# Nanobody mutations against exosome component RRP46

Target, exosome complex component RRP46 from Polyphaga: MSKLKSSCKLGILSRPDGSVLFSQDETTVVAGVYGPVESKANKALVEKACVEAHFRPKSGLPGVKDRLNESIIRNVCEAAIATAMYPRTSVVVVIQEMQNNGQLISCALNAACLALLDSGIDMKCMFAAVTCFIHKDESLVFTPPINEDQVKAMFMFVFDSVEKSIIASHTDGSFSVEQYKDALSLCKEECANMFDFFKKSLTIK

Starting nanobody (VHH), numbered sequentially along the chain: QVQLVESGGGLVQAEGSLRLSCLVSGDSFDVFSKGWYRQAPGKQREFVARIKYNGKAKYADSVRGRFTISKDNSKKTLYLQMGSLQPEDTAVYYCRLMSFGFYWGQGTQVTVSS

Backbone model:
């Protein structure tokens, strides 16, 4: 049984090739994927697709954290897309923050995966992102704390669907090697539930 | 593990038709996008057609209007109906299950004589 509540609605935008409204607990984003389309001459890569990502905060101009999120999303999507099948093209992934309950980057990554799957682009693998926290009482949980002062550490892992290998990770705060191993093990178990969710979302009844 | 087995290739006269089939083993058929690629001698493998989970199809410009991709979820089989075949359609045709690693079928030869 998944420890995280997830919901999605695929194909919610008409202009992108794929799109999703995705919620994980109380965090919600909209993702759209454009392409593959022919690249402009100054961006074209001869042997593969050029992957771009844009992350839009709920309000205001993007800050440093939004630029970091954007970079993580771009790198993960580039690793997962079968870019060699699309020389001289561009694929653009756009994520719009709607509501943030402390798991924004993993929610955004999962939405990007769903939007890519909805777009029908050729991919090497699916990917799933899972975030967990160590609270000051040393408990390891998926639930973001109500008070940020109660967070000792945060771990975010991205796994591929084929071998469950780590594609990316991000950590913050203070933790021991043992706590890291426990967090990795917990997130690896939970990512299987996320992959099952993706598969169910793509099944028409 | 997933296996992809293509069949239905052969020799056909120009303007003729062929129907390719790809049997997919495993439980992933219903979910992932799946499609056909082809490779002529001395050329790179090129996209032909794909069909999404919801049945929406996309075609390369060179085959649009002549080829139809379809699937049968109960038989776990992907099809490519090729009509109005021309000598330039001569190639090995490969089935692919997208987003499930780098799985390709063995390919089936299609040869179109003038």
């Amino acid at each position: 049984m998944s420890k995280l509540k997830s919901s999605c609605k695929l194909g919610i935008l008409s202009r992108p090739d794929g799109s999703v409204l995705f919620s994980q607990d109380e965090t919600t984003v909209v993702a759209g994927v454009y392409g593959p389309v022919e690249s402009k001459a100054n961006k074209a890569l001869v042997e593969k697709a050029c992957v771009e990502a844009h992350f839009r905060p709920k309000s205001g101009l993007p800050g440093v954290k939004d630029r970091l999120n954007e970079s993580i999303i771009r790198n993960v999507c580039e690793a997962a897309i079968a870019t060699a099948m699309y020389p001289r093209t561009s694929v653009v992934v756009v994520i719009q923050e709607m509501q943030n309950n402390g798991q924004l980057i993993s929610c955004a990554l999962n939405a990007a995966c769903l939007a890519l799957l909805d777009s029908g682009i050729d991919m090497k693998c699916m990917f799933a992102a899972v975030t967990c926290f160590i609270h000051k009482d040393e408990s390891l949980v998926f639930t973001p704390p109500i008070n940020e002062d109660q967070v000792k550490a945060m771990f975010m892992f991205v796994f591929d669907s084929v071998e469950k290998s780590i594609i990316a990770s991000h950590t913050d705060g203070s933790f021991s090697v043992e706590q890291y191993k426990d967090a990795l093990s917990l997130c690896k178990e939970e990512c299987a539930n996320m992959f099952d969710f993706f598969k169910k979302s793509l099944t028409i009844k | 593990q997933v296996q992809l087995v293509e069949s239905g290739g052969g020799l056909v006269q120009a303007e003729g038709s062929l129907r390719l089939s790809c049997l997919v083993s495993g439980d992933s058929f219903d979910v992932f996008s799946k499609g056909w690629y082809r490779q002529a001698p001395g050329k790179q493998r090129e996209f032909v057609a794909r069909i999404k989970y919801n049945g929406k199809a996309k075609y390369a410009d060179s085959v649009r209007g002549r080829f139809t991709i379809s699937k049968d979820n109960s038989k776990k089989t992907l099809y490519l109906q090729m009509g109005s075949l021309q000598p330039e359609d001569t190639a090995v045709y490969y089935c692919r299950l997208m987003s499930f690693g780098f799985y390709w079928g063995q390919g089936t030869q299609v040869t179109v004589s003038s």

All structures and binding effects here are model predictions, not experimental findings.

## CDR2 and its surroundings

Trial 1 is Y53R. Binder Y53 lies against target L10, L202 and I204 and hydrogen-bonds to D118. Predicted binding improves over the starting design, making this variant the incumbent. R53 hydrogen-bonds to the backbone of target L202 and rests against K205, while binder V31 gains contact with target T203. Arginine's reach probably suits the exposed backbone of the target's C-terminal tail.

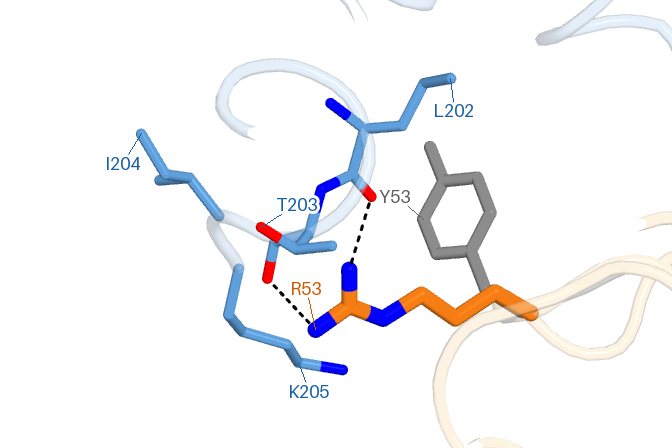
Y53R beside target L202 to K205, with the old binder laid onto the new pose, the old side chain gray, the new one orange and target residues blue. These views use one predicted model apiece and draw its polar contacts as dashes; the discussion ignores those that don't recur across predictions.

Trial 2 is R50K. Binder R50 forms a salt bridge with target D17, hydrogen-bonds to the S119 backbone and touches G120. Predicted affinity falls sharply, and no reliable pose emerges. Lysine keeps the charge, so the likely requirement is arginine's longer, forked tip, which can serve two partners at once.

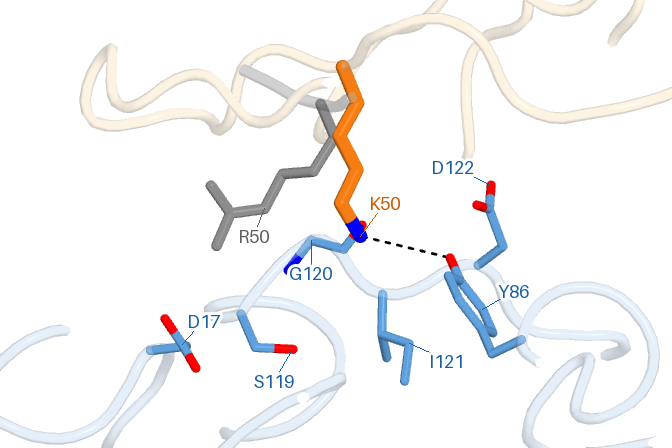
R50K near target D17, Y86 and S119 to D122.

Trial 3 is R50S/K52H/F102L. Besides the R50 contacts, this involves binder K52, which bonds to the backbones of target D17 and D118 and pairs with the D118 charge, and binder F102, which leans on target K124. Binding is predicted to be far worse than the incumbent's. The pose shifts: S50 has no lasting contact, H52 keeps only the D118 backbone bond, and L102 still meets K124. Losing two salt bridges is a plausible cause, though no single mutation is isolated.

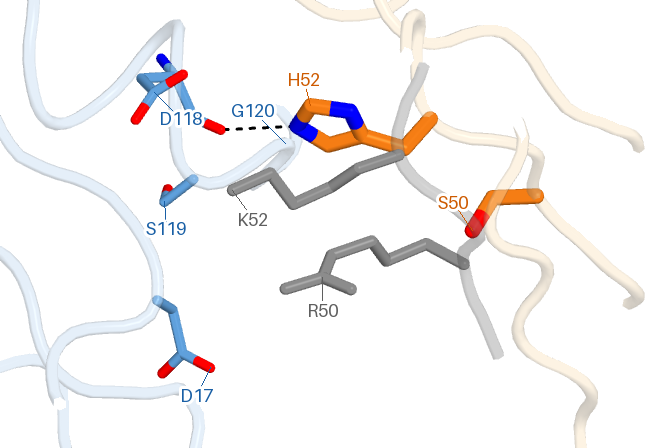
K52H and R50S near target D17, D118, S119 and G120.

## CDR1 and CDR3

Trial 4 is V31I/M98I. Binder V31 touches target T203, and binder M98 lies against target D122. The prediction places the pair above the incumbent, and both mutations carry forward. I31 still meets T203, while I98 rests on target G120. A stiffer, branched side chain at 98 may fit this loop more snugly, but the contacts neither explain the gain nor apportion it.

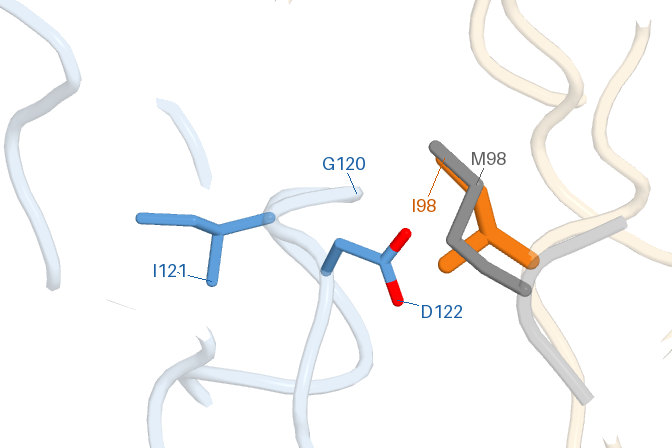
M98I beside target G120, I121 and D122.

Trial 5 is F32Y/F100Y/F102G. Binder F32 touches target T203, F100 covers target M126, K199, L202 and T203, and F102 only grazes target K124. Computed binding improves, and this becomes the incumbent. Both tyrosines contact target I204 and hydrogen-bond to the K205 backbone, with Y100 also covering C125 and M126. G102 has no stable partner. Binder I31 moves from target T203 to I204, and binder R53 loses contacts with target I204 and K205. The hydroxyls plausibly add polar anchors while preserving ring packing, although credit belongs to the three mutations together.

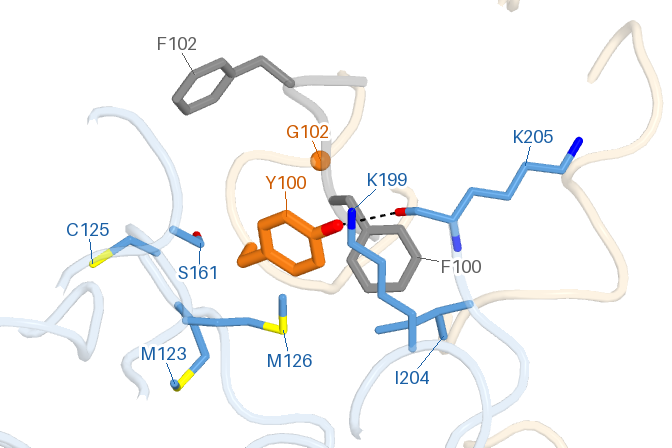
F100Y and F102G near target C125, M126, I204 and K205, with the old binder laid onto the new pose.

Trial 6 is I31V. Binder I31 now sits against target I204 and K205. Predicted affinity is maintained, and the incumbent stays. V31 touches target T203 instead. Binder Y32 loses both its tail contacts, and binder Y100 leaves target I204. The tail seems able to settle in more than one way at little cost.

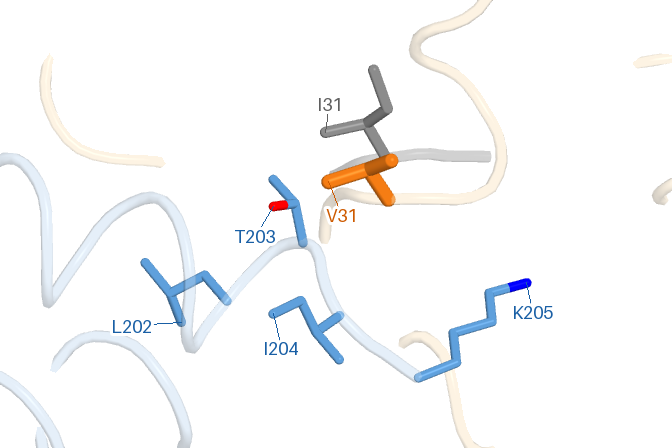
I31V beside target L202 to K205.

## Side chains at 52, 100 and neighboring sites

Trial 7 is K52R. In the incumbent, binder K52 hydrogen-bonds to the backbones of target D17 and D118 and lies against S119. Modelled binding is far worse, with no dependable pose. Charge is again insufficient: lysine's compact amino group probably fits between the two backbone oxygens where arginine's broad tip cannot.

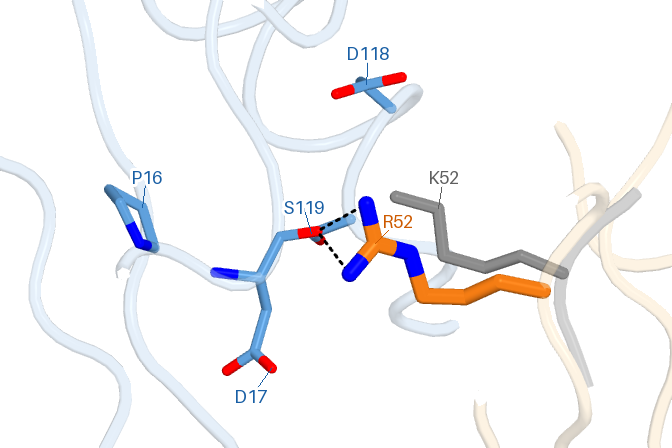
K52R near target P16, D17, D118 and S119.

Trial 8 is Y100M. Binder Y100 spans target C125, M126 and I204 and bonds to the K205 backbone. The prediction puts the variant far below the incumbent. M100 keeps C125 and M126 but not the tail, and binder I31 and Y32 also lose their hold on target I204. A rigid ring apparently bridges the hydrophobic patch and the tail better than a flexible chain.

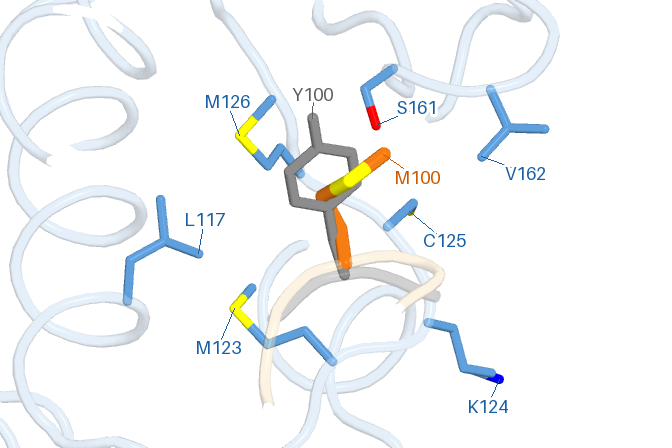
Y100M near target L117, M123 to M126, S161 and V162.

Trial 9 is I31K/R53L/R96L. Binder I31 contacts target I204 and K205, R53 bonds to the target L202 backbone, and R96 forms a salt bridge with target D122. Predicted binding deteriorates sharply, and no credible pose is found. Leucine can reproduce neither arginine's polar interaction, and lysine at 31 might repel target K205. Any of these could contribute.

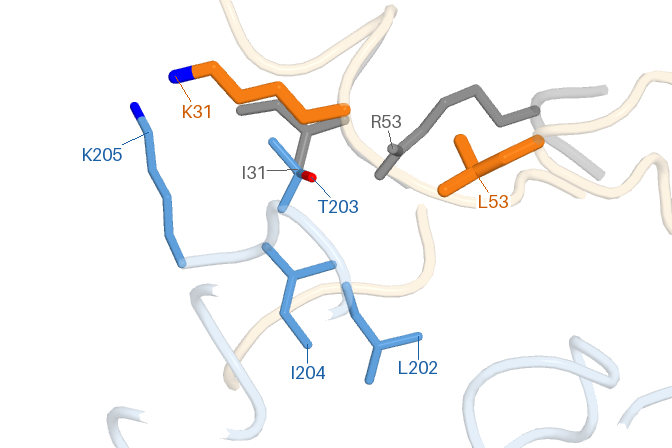
I31K and R53L near target L202 to K205, with the variant laid onto the earlier design's pose.

## CDR1 and the target's tail

Trial 10 is D30G. Binder D30 has no persistent contact with the target. Expected affinity worsens. G30 has none either, binder I31 and Y32 lose tail contacts, and binder Y100 picks up target K199. Similar losses were harmless in trial 6, so the contacts do not explain this result. Glycine may loosen CDR1.

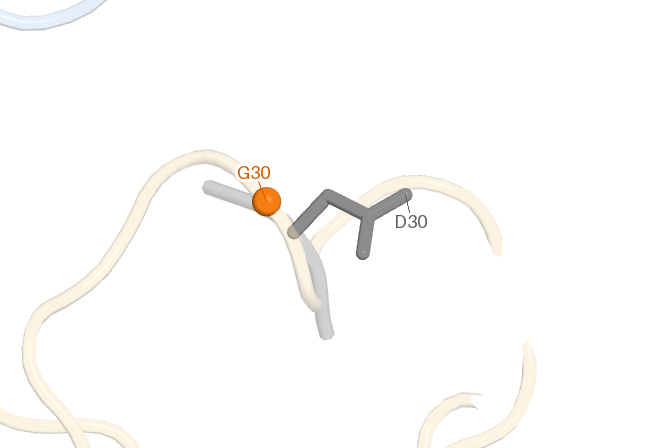
D30G, with no target residue close enough to be drawn.

Trial 11 is I31P, again replacing the binder side chain that meets target I204 and K205. Predicted binding is on par with the incumbent, which is retained. P31 touches target T203, and binder R53 loses its bond to the target L202 backbone. Position 31 appears to accept several modest nonpolar side chains.

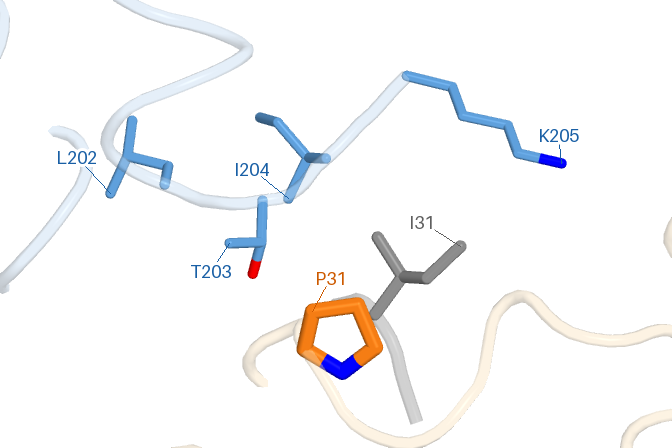
I31P beside target L202 to K205.

Trial 12 is I31S/R53Y/S99D. Binder I31 and R53 engage the tail, while S99 makes a backbone-to-backbone hydrogen bond with target M123. The model places the variant below the incumbent. S31 only brushes target L202, Y53 returns to target D118, and D99 makes just glancing contact with target D122 and M123. Binder Y32 and Y100 also lose tail contacts. Undoing Y53R probably costs something, as may setting an acid beside target D122.

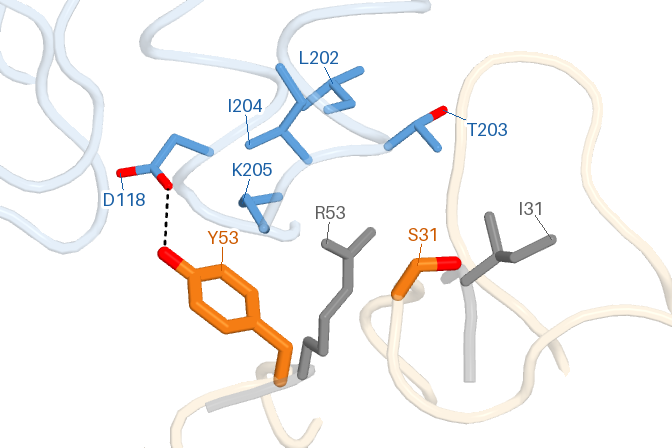
R53Y and I31S near target D118 and L202 to K205.

## Across the three loops

Trial 13 is S33A/K58G/S99R. Binder S33 grazes target G120, K58 lies against target P36 and forms a salt bridge with D17, and S99 pairs with the target M123 backbone. Computed binding deteriorates. A33 behaves like the serine, G58 has no lasting contact, and R99 only skims target D122 and M123. Binder Y37 also loses a hydrogen bond to target Y86. The missing salt bridge and backbone pairing are both plausible causes.

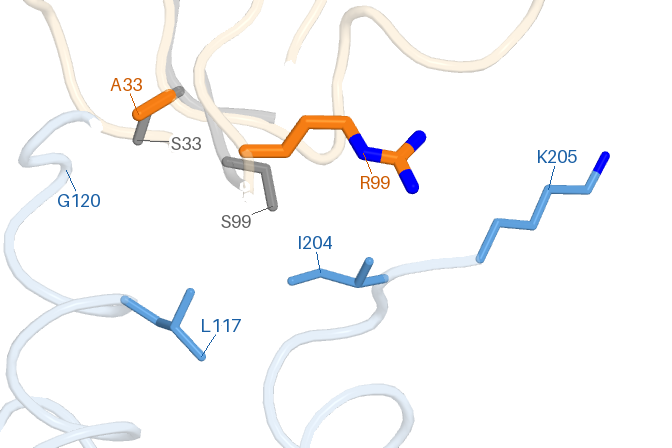
S99R and S33A near target L117, G120, I204 and K205.

Trial 14 is I31V/I98L/Y100P. Binder I31 meets the tail, I98 rests on target D122, and Y100 links target C125 and M126 to the tail. Predicted affinity drops steeply. V31 hardly reaches the target, L98 keeps D122, and P100 retains only M126. The bond between binder S99 and target M123 disappears. Since I31V alone was neutral, suspicion falls mainly on proline, which removes the aromatic ring and may distort CDR3, though I98L is untested alone.

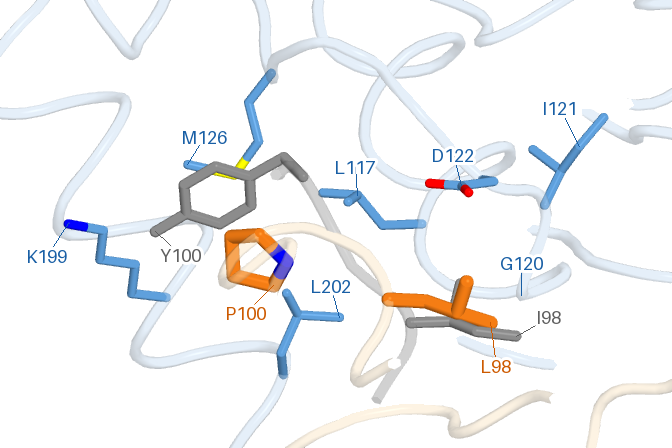
Y100P and I98L near target L117, G120 to D122, M126, K199 and L202.

Trial 15 is K52G. Binder K52 links the backbones of target D17 and D118. Binding is predicted to be far worse than the incumbent's. G52 makes no stable contact, and binder I31 and Y32 lose tail contacts. Binder R53 forms a new salt bridge with target D118, which does not compensate. Together with K52R, this suggests the site needs lysine's particular shape and bonding.

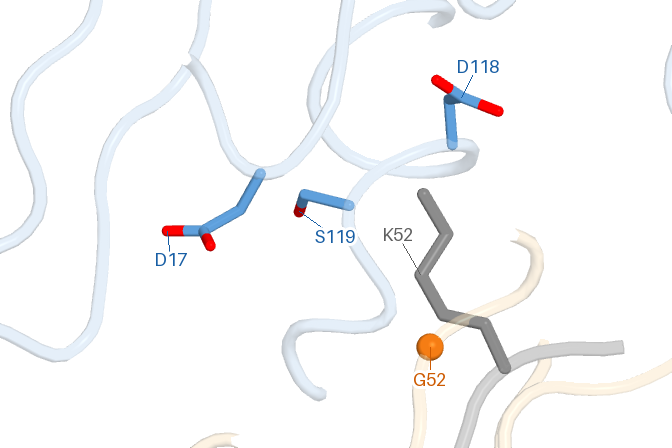
K52G near target D17, D118 and S119.

## The aromatic positions and their neighbors

Trial 16 is Y32F/S99E/Y100L. Both binder tyrosines contact target I204 and the K205 backbone, and S99 pairs with target M123. The prediction ranks the variant far below the incumbent. F32 and E99 have no steady partners, while L100 contacts target M123, C125 and M126 but misses the tail. This resembles Y100M, although the other two mutations may share the blame.

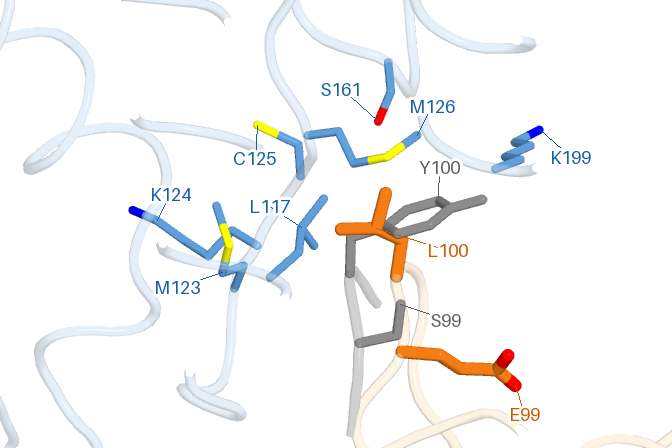
Y100L and S99E near target L117, M123 to M126, S161 and K199.

Trial 17 is I31F/R96Q/Y100M. Binder I31 and Y100 both meet target I204 and K205, and R96 pairs with the charge of target D122. Modelled binding deteriorates severely, with no trustworthy pose. Y100M was very costly alone, so the roles of a bulkier residue at 31 and a neutral one at 96 remain unresolved.

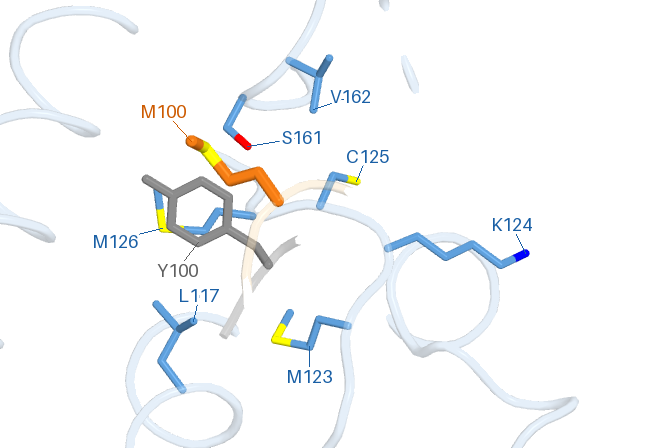
Y100M near target L117, M123 to M126, S161 and V162.

Trial 18 is Y32G/Y100V, replacing the two binder rings that contact target I204 and K205. Expected affinity is much worse. Neither new residue keeps a steady contact, the pose shifts, and binder framework residues E46 and F47 lose target P87 and P36, respectively. These small residues probably leave too little surface to hold this side of the interface.

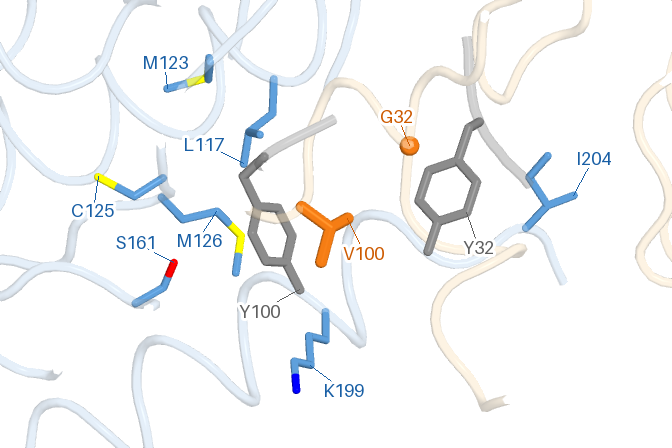
Y100V and Y32G near target L117, M123, C125, M126 and I204.

## The interface as a whole

The best design is the incumbent from trial 5, carrying V31I/F32Y/Y53R/M98I/F100Y/F102G. It is predicted to bind far better than the start, with a confidently modelled interface.

Its sequence: QVQLVESGGGLVQAEGSLRLSCLVSGDSFDIYSKGWYRQAPGKQREFVARIKRNGKAKYADSVRGRFTISKDNSKKTLYLQMGSLQPEDTAVYYCRLISYGGYWGQGTQVTVSS

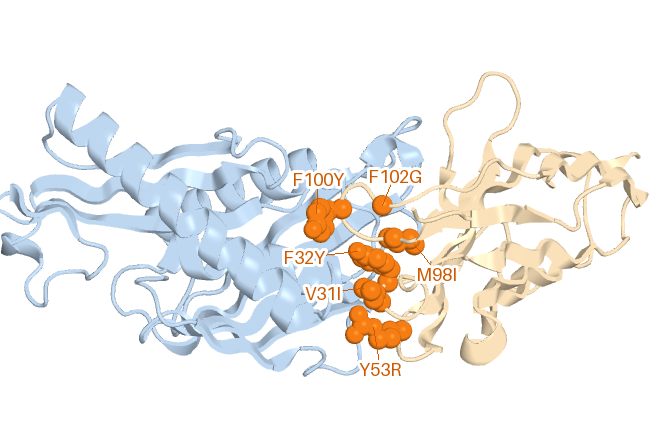
The final complex, with the target pale blue, the binder pale orange and side chains that differ from the start as orange spheres.

The predictions favor a binder that meets the target's D17 and D118 to G120 region with precisely shaped basic residues: arginine at 50 and lysine at 52. They also favor arginine at 53, by the tail backbone, and tyrosine at 100, joining target C125 and M126 to I204 and K205. Binder Y32 supports that tail contact, while position 31 accepts isoleucine, valine or proline.

Binder K58 against target D17, R96 and I98 against D122, and S99 along the M123 backbone look worth keeping, though they were changed only in combinations. Framework residues Y37, E46, F47 and W104, never varied, cover target M85 to P87. The predictions argue against exchanging arginine and lysine at 50 or 52, removing the side chain at 52, using a nonaromatic residue at 100, and placing glycine at 30, even though that position has no steady contact with the target.